A tyrosine midway along a helix of the flagellar protein FliJ sat at the heart of the target site, among other aromatic residues and with charged side chains to either side. The binder was a three-helix protein of 93 residues. Every structure and binding outcome here came from computation, not from experiment.

Target: MKKSQRIKTIVDIKATQEKNALEVLGAVQRKLQSMQVQVEGLKNYRKEYQDKFDQLGSKGVNVAQLLEFRSFIDKLDKAIIGQEQVLSSMETELKAKRKAWEELHHKTQSLQKVCDSALVAEMKQEAKREQLEQDERASRTGRNNSSGT

Starting binder: MNEAFRAFLRNMREQVAEEEAEGEASEERVARARALLDAIESVLAEIERLLDRLEEVQDSGEDSEEASELWAELKSAHSQLESLLEQLLALRQ

In silico complex, binder last:
């Protein structure tokens, strides 16, 4: 088996690993984007609820009602903060997955160059051998002609 | 009041559907997520109704006894929503 064929097998393995890593990266990115929309939705609900309570409160609320409202808002804020922590973890995962893909991409590219160089060298050697073989046939044919005496 | 929250619920339902289609979640997990989302939607509709009714009672100067009852219902609905949200977010981790 030629050197280029052996290297090609390794390139194919690495290219598959690169493709799988890219798919993982894309999945993480899509999940991050969806989570960002969800967190924004919760924040918008909190704001709308606060606005509604402010409207009610302009006509007077007692301390118990204010405390109940505050308690509920604090729980929404806790949920939002929790989801923001998940987002931060997903951002860290995204960076790690991007780095992993980049490393595989660079490795695959480097191996492809080595494979290409090996193939070019093999093609040159084959052309050189074929030319030498033609020269030997021409010389042998010429010897046969001259020895036909 | 609840266009943003309806968008939140819609986005989460879509995400659950995508996970089911891709085989990333079991049937049991999908069913539980959908049940929680349905319950959350119901409680949020109740909260919206209670807040709207409280505003009407305050505007008309109606009996504070009704307002007190509406606030008690709102407190219960807040507790239900908190529990449901906690369960949903824990399931989604």
């Amino acid at each position: 088996m030629k050197k280029s064929q052996r290297i090609k097998t390794i390139v194919d393995i690495k290219a598959t690993q690169e493709k799988n890593a890219l798919e993982v990266l894309g999945a993480v990115q899509r999940k991050l984007q969806s989570m960002q929309v969800q967190v924004e939705g919760l924040k918008n609900y909190r704001k709308e609820y606060q606005d509604k309570f402010d409207q009610l409160g302009s006509k007077g609320v007692n301390v118990a009602q204010l405390l109940e409202f505050r308690s509920f808002i604090d729980k929404l804020d806790k949920a939002i903060i929790g989801q923001e922590q998940v987002l931060s973890s997903m951002e860290t995962e995204l960076k790690a997955k991007r780095k992993a893909w980049e490393e595989l991409h660079h490795k695959t590219q480097s191996l492809q160059k080595v494979c290409d160089s090996a193939l070019v060298a093999e093609m040159k050697q084959e052309a050189k051998r074929e030319q030498l073989e033609q020269d030997e046939r021409a010389s042998r044919t010429g010897r046969n002609n001259s020895s036909g005496t | 009041m609840n266009e943003a929250f309806r968008a939140f619920l819609r986005n989460m339902r879509e995400q659950v559907a995508e996970e089911e289609a891709e085989g990333e979640a079991s049937e049991e997990r999908v069913a539980r997520a959908r049940a929680l989302l349905d319950a959350i939607e119901s409680v949020l509709a109740e909260i919206e109704r209670l807040l709207d009714r409280l505003e009407e009672v305050q505007d008309s100067g109606e009996d504070s006894e009704e307002a007190s009852e509406l606030w008690a219902e709102l407190k219960s609905a807040h507790s239900q929503l908190e529990s449901l949200l906690e369960q949903l977010l824990a399931l989604r981790q």

That tyrosine, target Tyr49, met binder Leu51 and His78, while nearby target Tyr45 met binder Phe5 and Leu44. Each trial altered the reference, meaning the best design so far, initially the starting binder. Residues below belong to the binder unless marked as the target's.

Trial 1 made Asp52Trp/Trp71Tyr/Leu89Gln. Asp52 had formed a salt bridge with target Lys52, Trp71 had rested on target Phe53 and Gln65, and Leu89 on target Gln83. The set was predicted to be strongly deleterious. The variant could not be placed reliably on FliJ. Lost hydrophobic packing was a plausible cause, but no single substitution could be blamed.

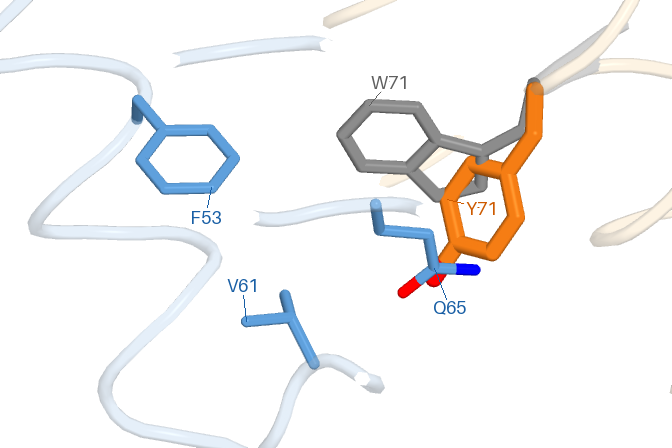
Trp71Tyr overlaid on the earlier pose, with the old side chain gray, the new one orange, and target Phe53, Val61 and Gln65 blue. In every panel, a dashed line is a polar contact in that particular model; the text follows the consensus of the predictions, so the two can differ.

In trial 2, Glu24Trp/Leu89Thr replaced a loop glutamate paired with target Lys31 and the leucine against target Gln83. The variant was expected to be a weaker binder. Trp24 lay against target Arg30, giving up the salt bridge, and Thr89 only grazed target Gln38 and Gln83. Threonine may have been too short and polar to fill that space.

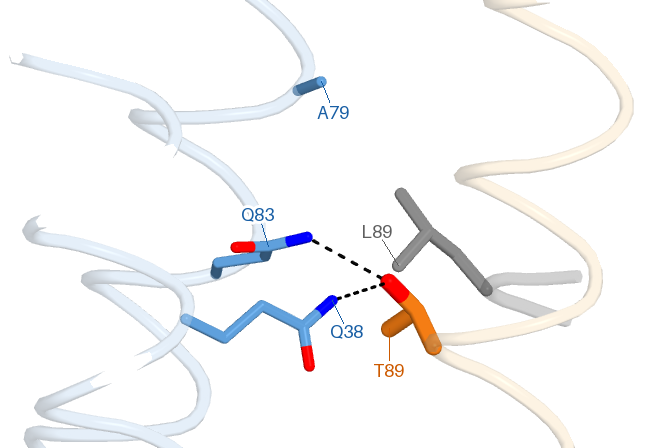
Leu89Thr with target Gln38, Ala79 and Gln83.

Trial 3 introduced Asn2Leu/Phe8Leu. Asn2 had brushed target Tyr45 and Glu48, while Phe8 had covered target Gln38, Gly41 and Leu42. Predicted to be beneficial, the pair entered the reference. Leu2 packed against target Glu48 and Tyr49 and made a backbone hydrogen bond to that glutamate, while Leu8 kept the ring's partners. Better anchoring of the amino terminus was the likelier explanation, though neither substitution was tested alone.

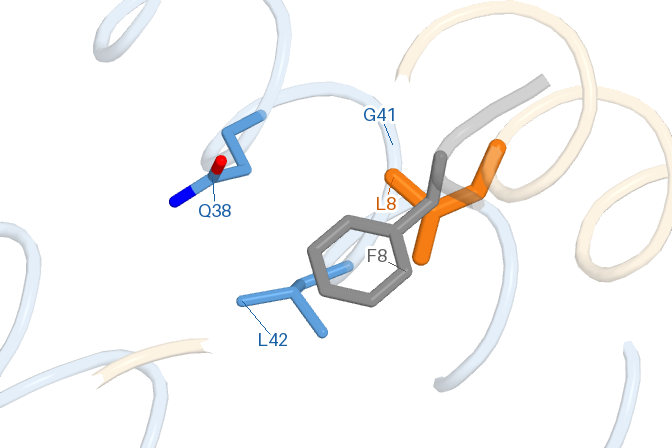
Phe8Leu with target Gln38, Gly41 and Leu42.

Trial 4 tested Ala4Met/His78Val. Ala4 had touched target Asn44 and Glu48, and His78 had hydrogen-bonded to target Tyr49 while lying against it and target Phe72. A far weaker binder was expected, and no dependable pose emerged. Valine's side chain cannot hydrogen-bond, and methionine may have crowded a close approach between helices.

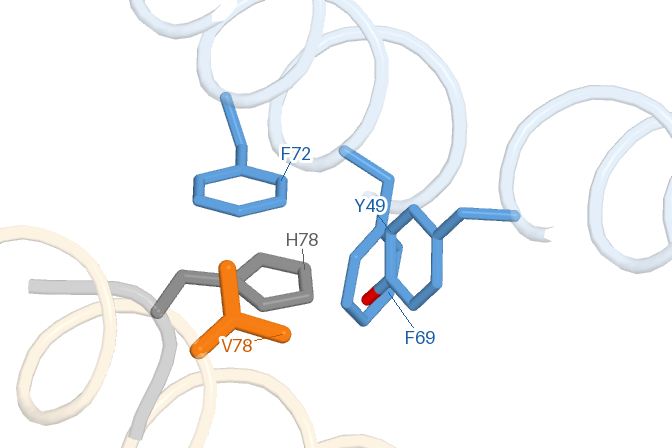
His78Val with target Tyr49, Phe69 and Phe72.

Trial 5 combined Met1His/Phe5Glu/Lys75Val, at positions that had contacted target Lys52, Tyr45 and Glu48, respectively. The combination was predicted to be severely deleterious, leaving the binding geometry uncertain. Phe5Glu was a reasonable suspect, since it exchanged aromatic packing for a negative charge near target Glu48, but its effect was not isolated.

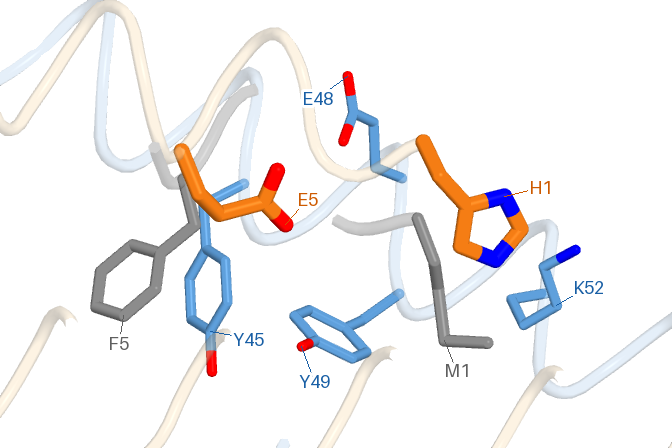
Phe5Glu and Met1His with target Tyr45, Glu48, Tyr49 and Lys52.

Trial 6 made Asn11Ala/Leu89Phe. Asn11 had leaned on target Val37, and Leu89 by now reached target Gln38, Leu42 and Gln83. The variant was expected to be a stronger binder and became the reference. Ala11 still met the valine, Phe89 kept only target Gln83, and Met1 took over from Leu2 in packing against target Glu48. A methyl group may suit valine better than an amide does, but the contacts did not clearly explain the gain.

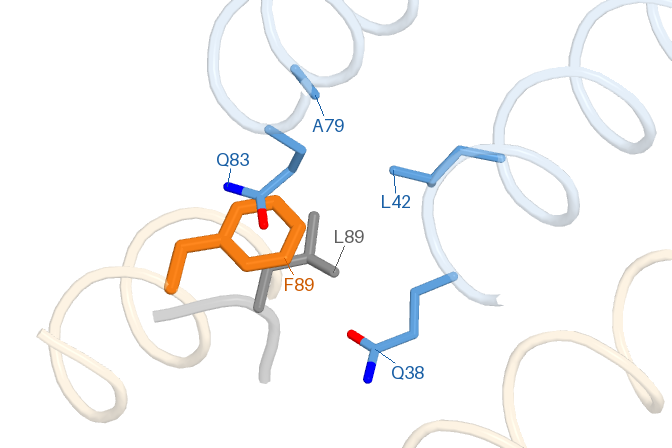
Leu89Phe with target Gln38, Leu42, Ala79 and Gln83.

Trial 7 brought Leu54Thr/Gln58Trp/Gln93Glu. Leu54 and Gln58 had both touched target Leu56, Gln58 had also hydrogen-bonded to the backbone of target Gly60, and Gln93 had skimmed target Val86. These substitutions were predicted to be deleterious. Trp58 spread across target Leu56, Lys59, Val61 and Gln65, but Thr54 and Glu93 made no lasting contact. The larger ring apparently did not repay the lost hydrogen bond and leucine packing.

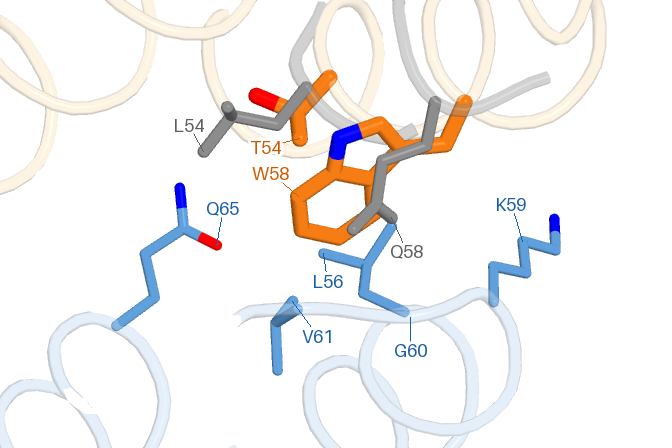
Gln58Trp and Leu54Thr with target Leu56, Lys59, Gly60, Val61 and Gln65.

In trial 8, Glu22Lys/Leu44Arg changed a salt-bridge partner of target Arg30 and a leucine against target Tyr45. The predicted effect was neutral, so the reference stood. Lys22 lay against the arginine despite their like charges, and Arg44 had no stable partner. Renewed contacts from Leu2 and Glu3 to target Glu48 may have compensated.

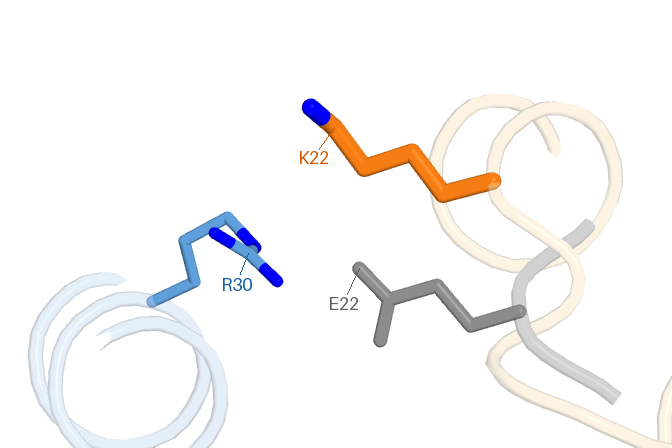
Glu22Lys with target Arg30.

Trial 9 tested Met1Glu/Asp59Asn. Met1 had nestled against target Tyr45, Glu48 and Tyr49, and Asp59 had paired with target Lys59. This design was expected to be a weaker binder. Glu1 hardly reached target Glu48 and Lys52, and Asn59 made a hydrogen bond in place of the salt bridge. Lost packing and less favorable charge pairing could both have contributed.

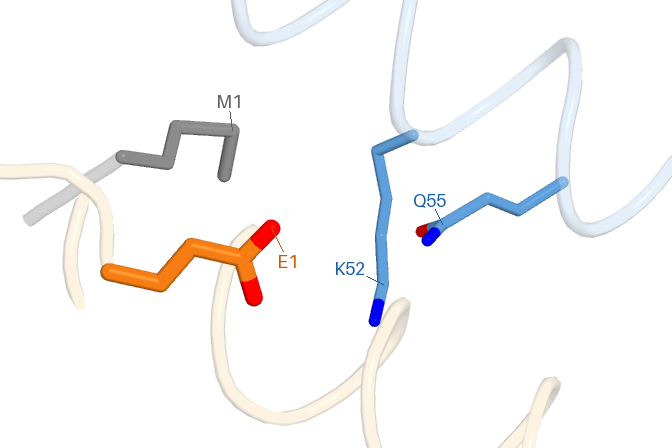
Met1Glu, with the old binder overlaid on the new pose, near target Lys52 and Gln55.

Trial 10 introduced Ala4Gly/Leu8Phe/Ile47Gln. Ala4 had touched target Asn44, Leu8 target Gln38, Gly41 and Leu42, and Ile47 target Tyr49. The set was predicted to be beneficial and was carried forward. Gly4 made a backbone hydrogen bond to target Glu48, the restored Phe8 covered the same patch, and Gln47 both packed against and hydrogen-bonded to target Tyr45 and Tyr49. An amide suits tyrosine hydroxyls and plausibly helped, although the credit belonged to the set.

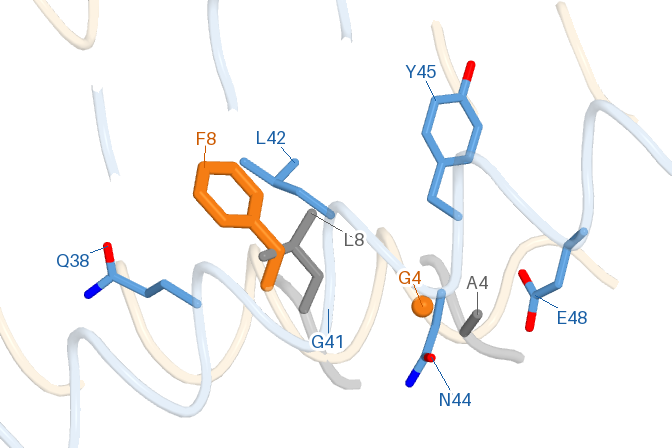
Leu8Phe and Ala4Gly with target Gln38, Gly41, Leu42, Asn44, Tyr45 and Glu48.

Trial 11 made Glu3Tyr/Glu18Gly/Lys75Glu. Glu3 had bonded through its backbone to target Glu48, Glu18 had paired with target Arg30, and Lys75 had lain along target Glu68. Together they were predicted to be neutral and were not kept. Tyr3 preserved the backbone bond, Gly18 lost contact, and Glu75 stayed beside target Glu68 despite the like charge. Solvent exposure may have softened these charge effects.

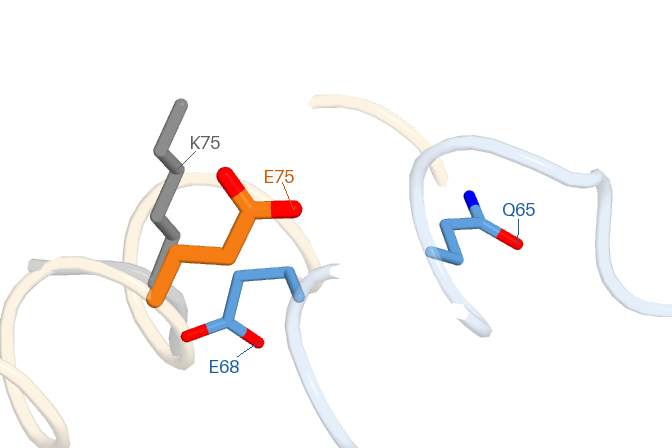
Lys75Glu with target Gln65 and Glu68.

In trial 12, Ala7Met/Ser68Asn altered an alanine that had grazed target Val37 and a serine with no regular partner. The variant was expected to be neither stronger nor weaker, and was set aside. Met7 reached target Val37, Glu40 and Gly41, and Asn68 brushed target Gln65. The added packing was perhaps too shallow to matter.

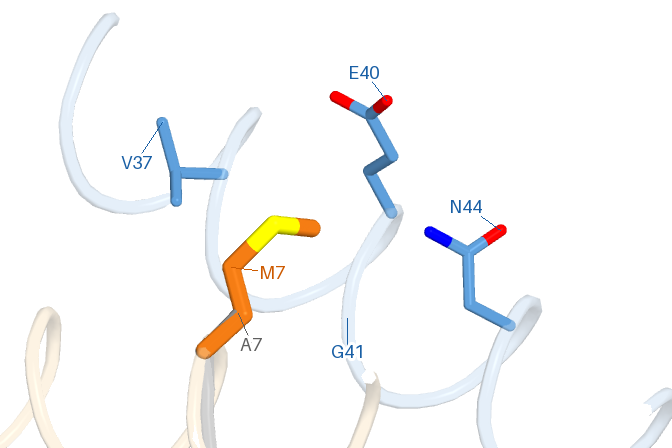
Ala7Met with target Val37, Glu40, Gly41 and Asn44.

Trial 13 combined Arg6Tyr/Glu27Pro/His78Asp. Only His78 had engaged FliJ, hydrogen-bonding to target Tyr49 and Glu68 and touching target Phe72. The prediction was neutral, leaving the reference unchanged. Tyr6 and Pro27 stayed off the interface, while Asp78 kept the tyrosine bond and the aromatic packing. Compared with valine in trial 4, this suggested that a polar partner for target Tyr49 mattered more than histidine itself.

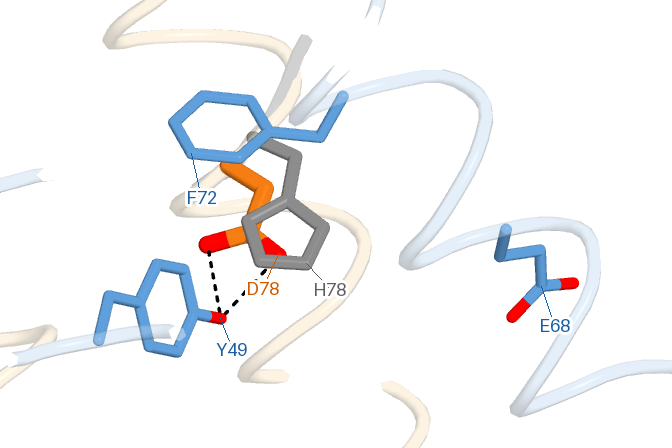
His78Asp with target Tyr49, Glu68 and Phe72.

Trial 14 paired Ala7Met/His78Asn, revisiting the alanine near target Val37 and the histidine among target Tyr49, Glu68 and Phe72. A comparable binder was expected, and the reference held. Met7 packed as in trial 12, and Asn78 bonded to target Tyr49 and touched target Phe72. The bond to target Glu68 again seemed dispensable.

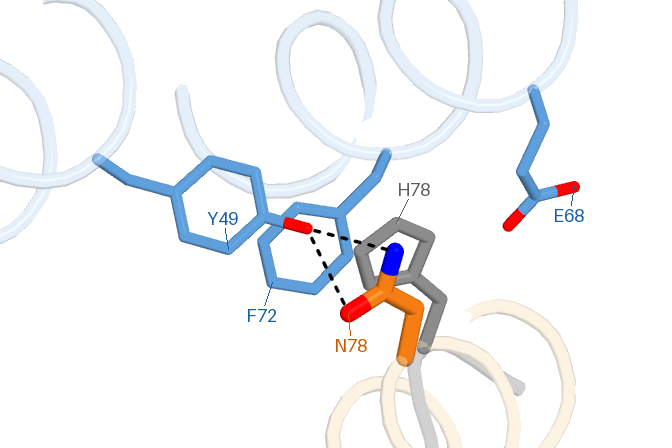
His78Asn with target Tyr49, Glu68 and Phe72.

Trial 15, His78Asn/Gln87Glu, changed that same histidine and a glutamine outside the interface. It was predicted to be neutral and was not adopted. Glu87 found no partner, and Asn78 again held the bond to target Tyr49, supporting the same reading.

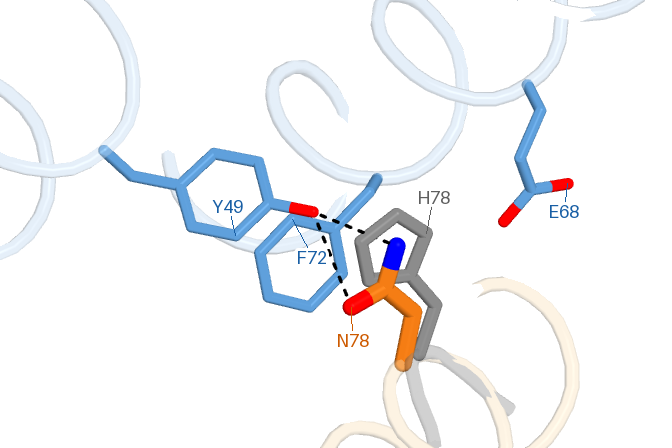
His78Asn beside target Tyr49, Glu68 and Phe72.

Trial 16 tested Met12Phe/Glu24Asp. Met12 had rested on target Gln38, and Glu24 had paired with target Lys31. With a neutral prediction, the reference remained. Phe12 kept methionine's contact. The shorter Asp24 lost its salt bridge, but Glu19 picked up the lysine and may have covered the loss.

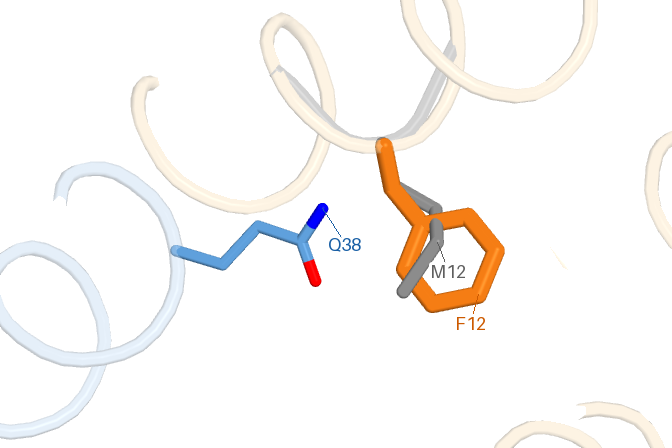
Met12Phe with target Gln38.

The best design came from trial 10 and was expected to be a much stronger binder than the start. It carried Asn2Leu/Ala4Gly/Asn11Ala/Ile47Gln/Leu89Phe, position 8 having returned to phenylalanine.

Final binder: MLEGFRAFLRAMREQVAEEEAEGEASEERVARARALLDAIESVLAEQERLLDRLEEVQDSGEDSEEASELWAELKSAHSQLESLLEQLFALRQ

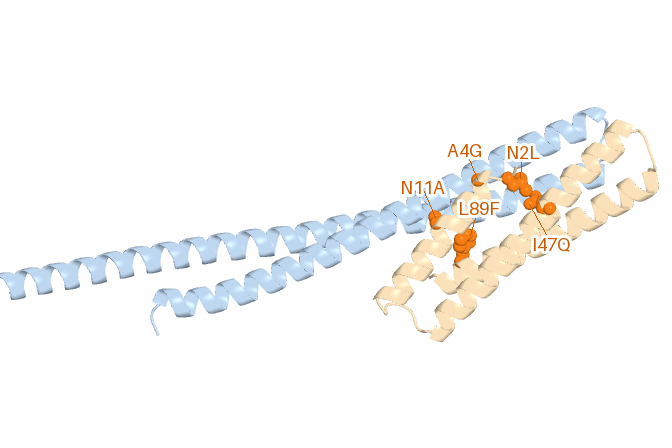
The final complex, with the target pale blue, the binder pale orange, and side chains differing from the start as orange spheres.

The predictions favored a binder that offered target Tyr45 and Tyr49 both packing and hydrogen bonds: hydrophobic Phe5 and Leu51, glutamine at 47, and histidine, asparagine or aspartate at 78. They also favored an amino terminus with its backbone bonded to target Glu48, nonpolar residues at 1 and 2, and a very small one at 4. Leucine or phenylalanine suited position 8, alanine 11, and a large hydrophobic residue 89. Toward the target's loop, the best design retained Leu54, Gln58, Asp59 and Trp71.

Salt bridges to target Arg30 appeared negotiable, and extra bulk at 7 or 12 brought no predicted gain. The changes to avoid, each inferred from combined substitutions, were charge at 1 or 5, bulk at 4, valine at 78, polar residues at 54 or 89, and disturbing Trp71 or the charge pairing with target Lys59.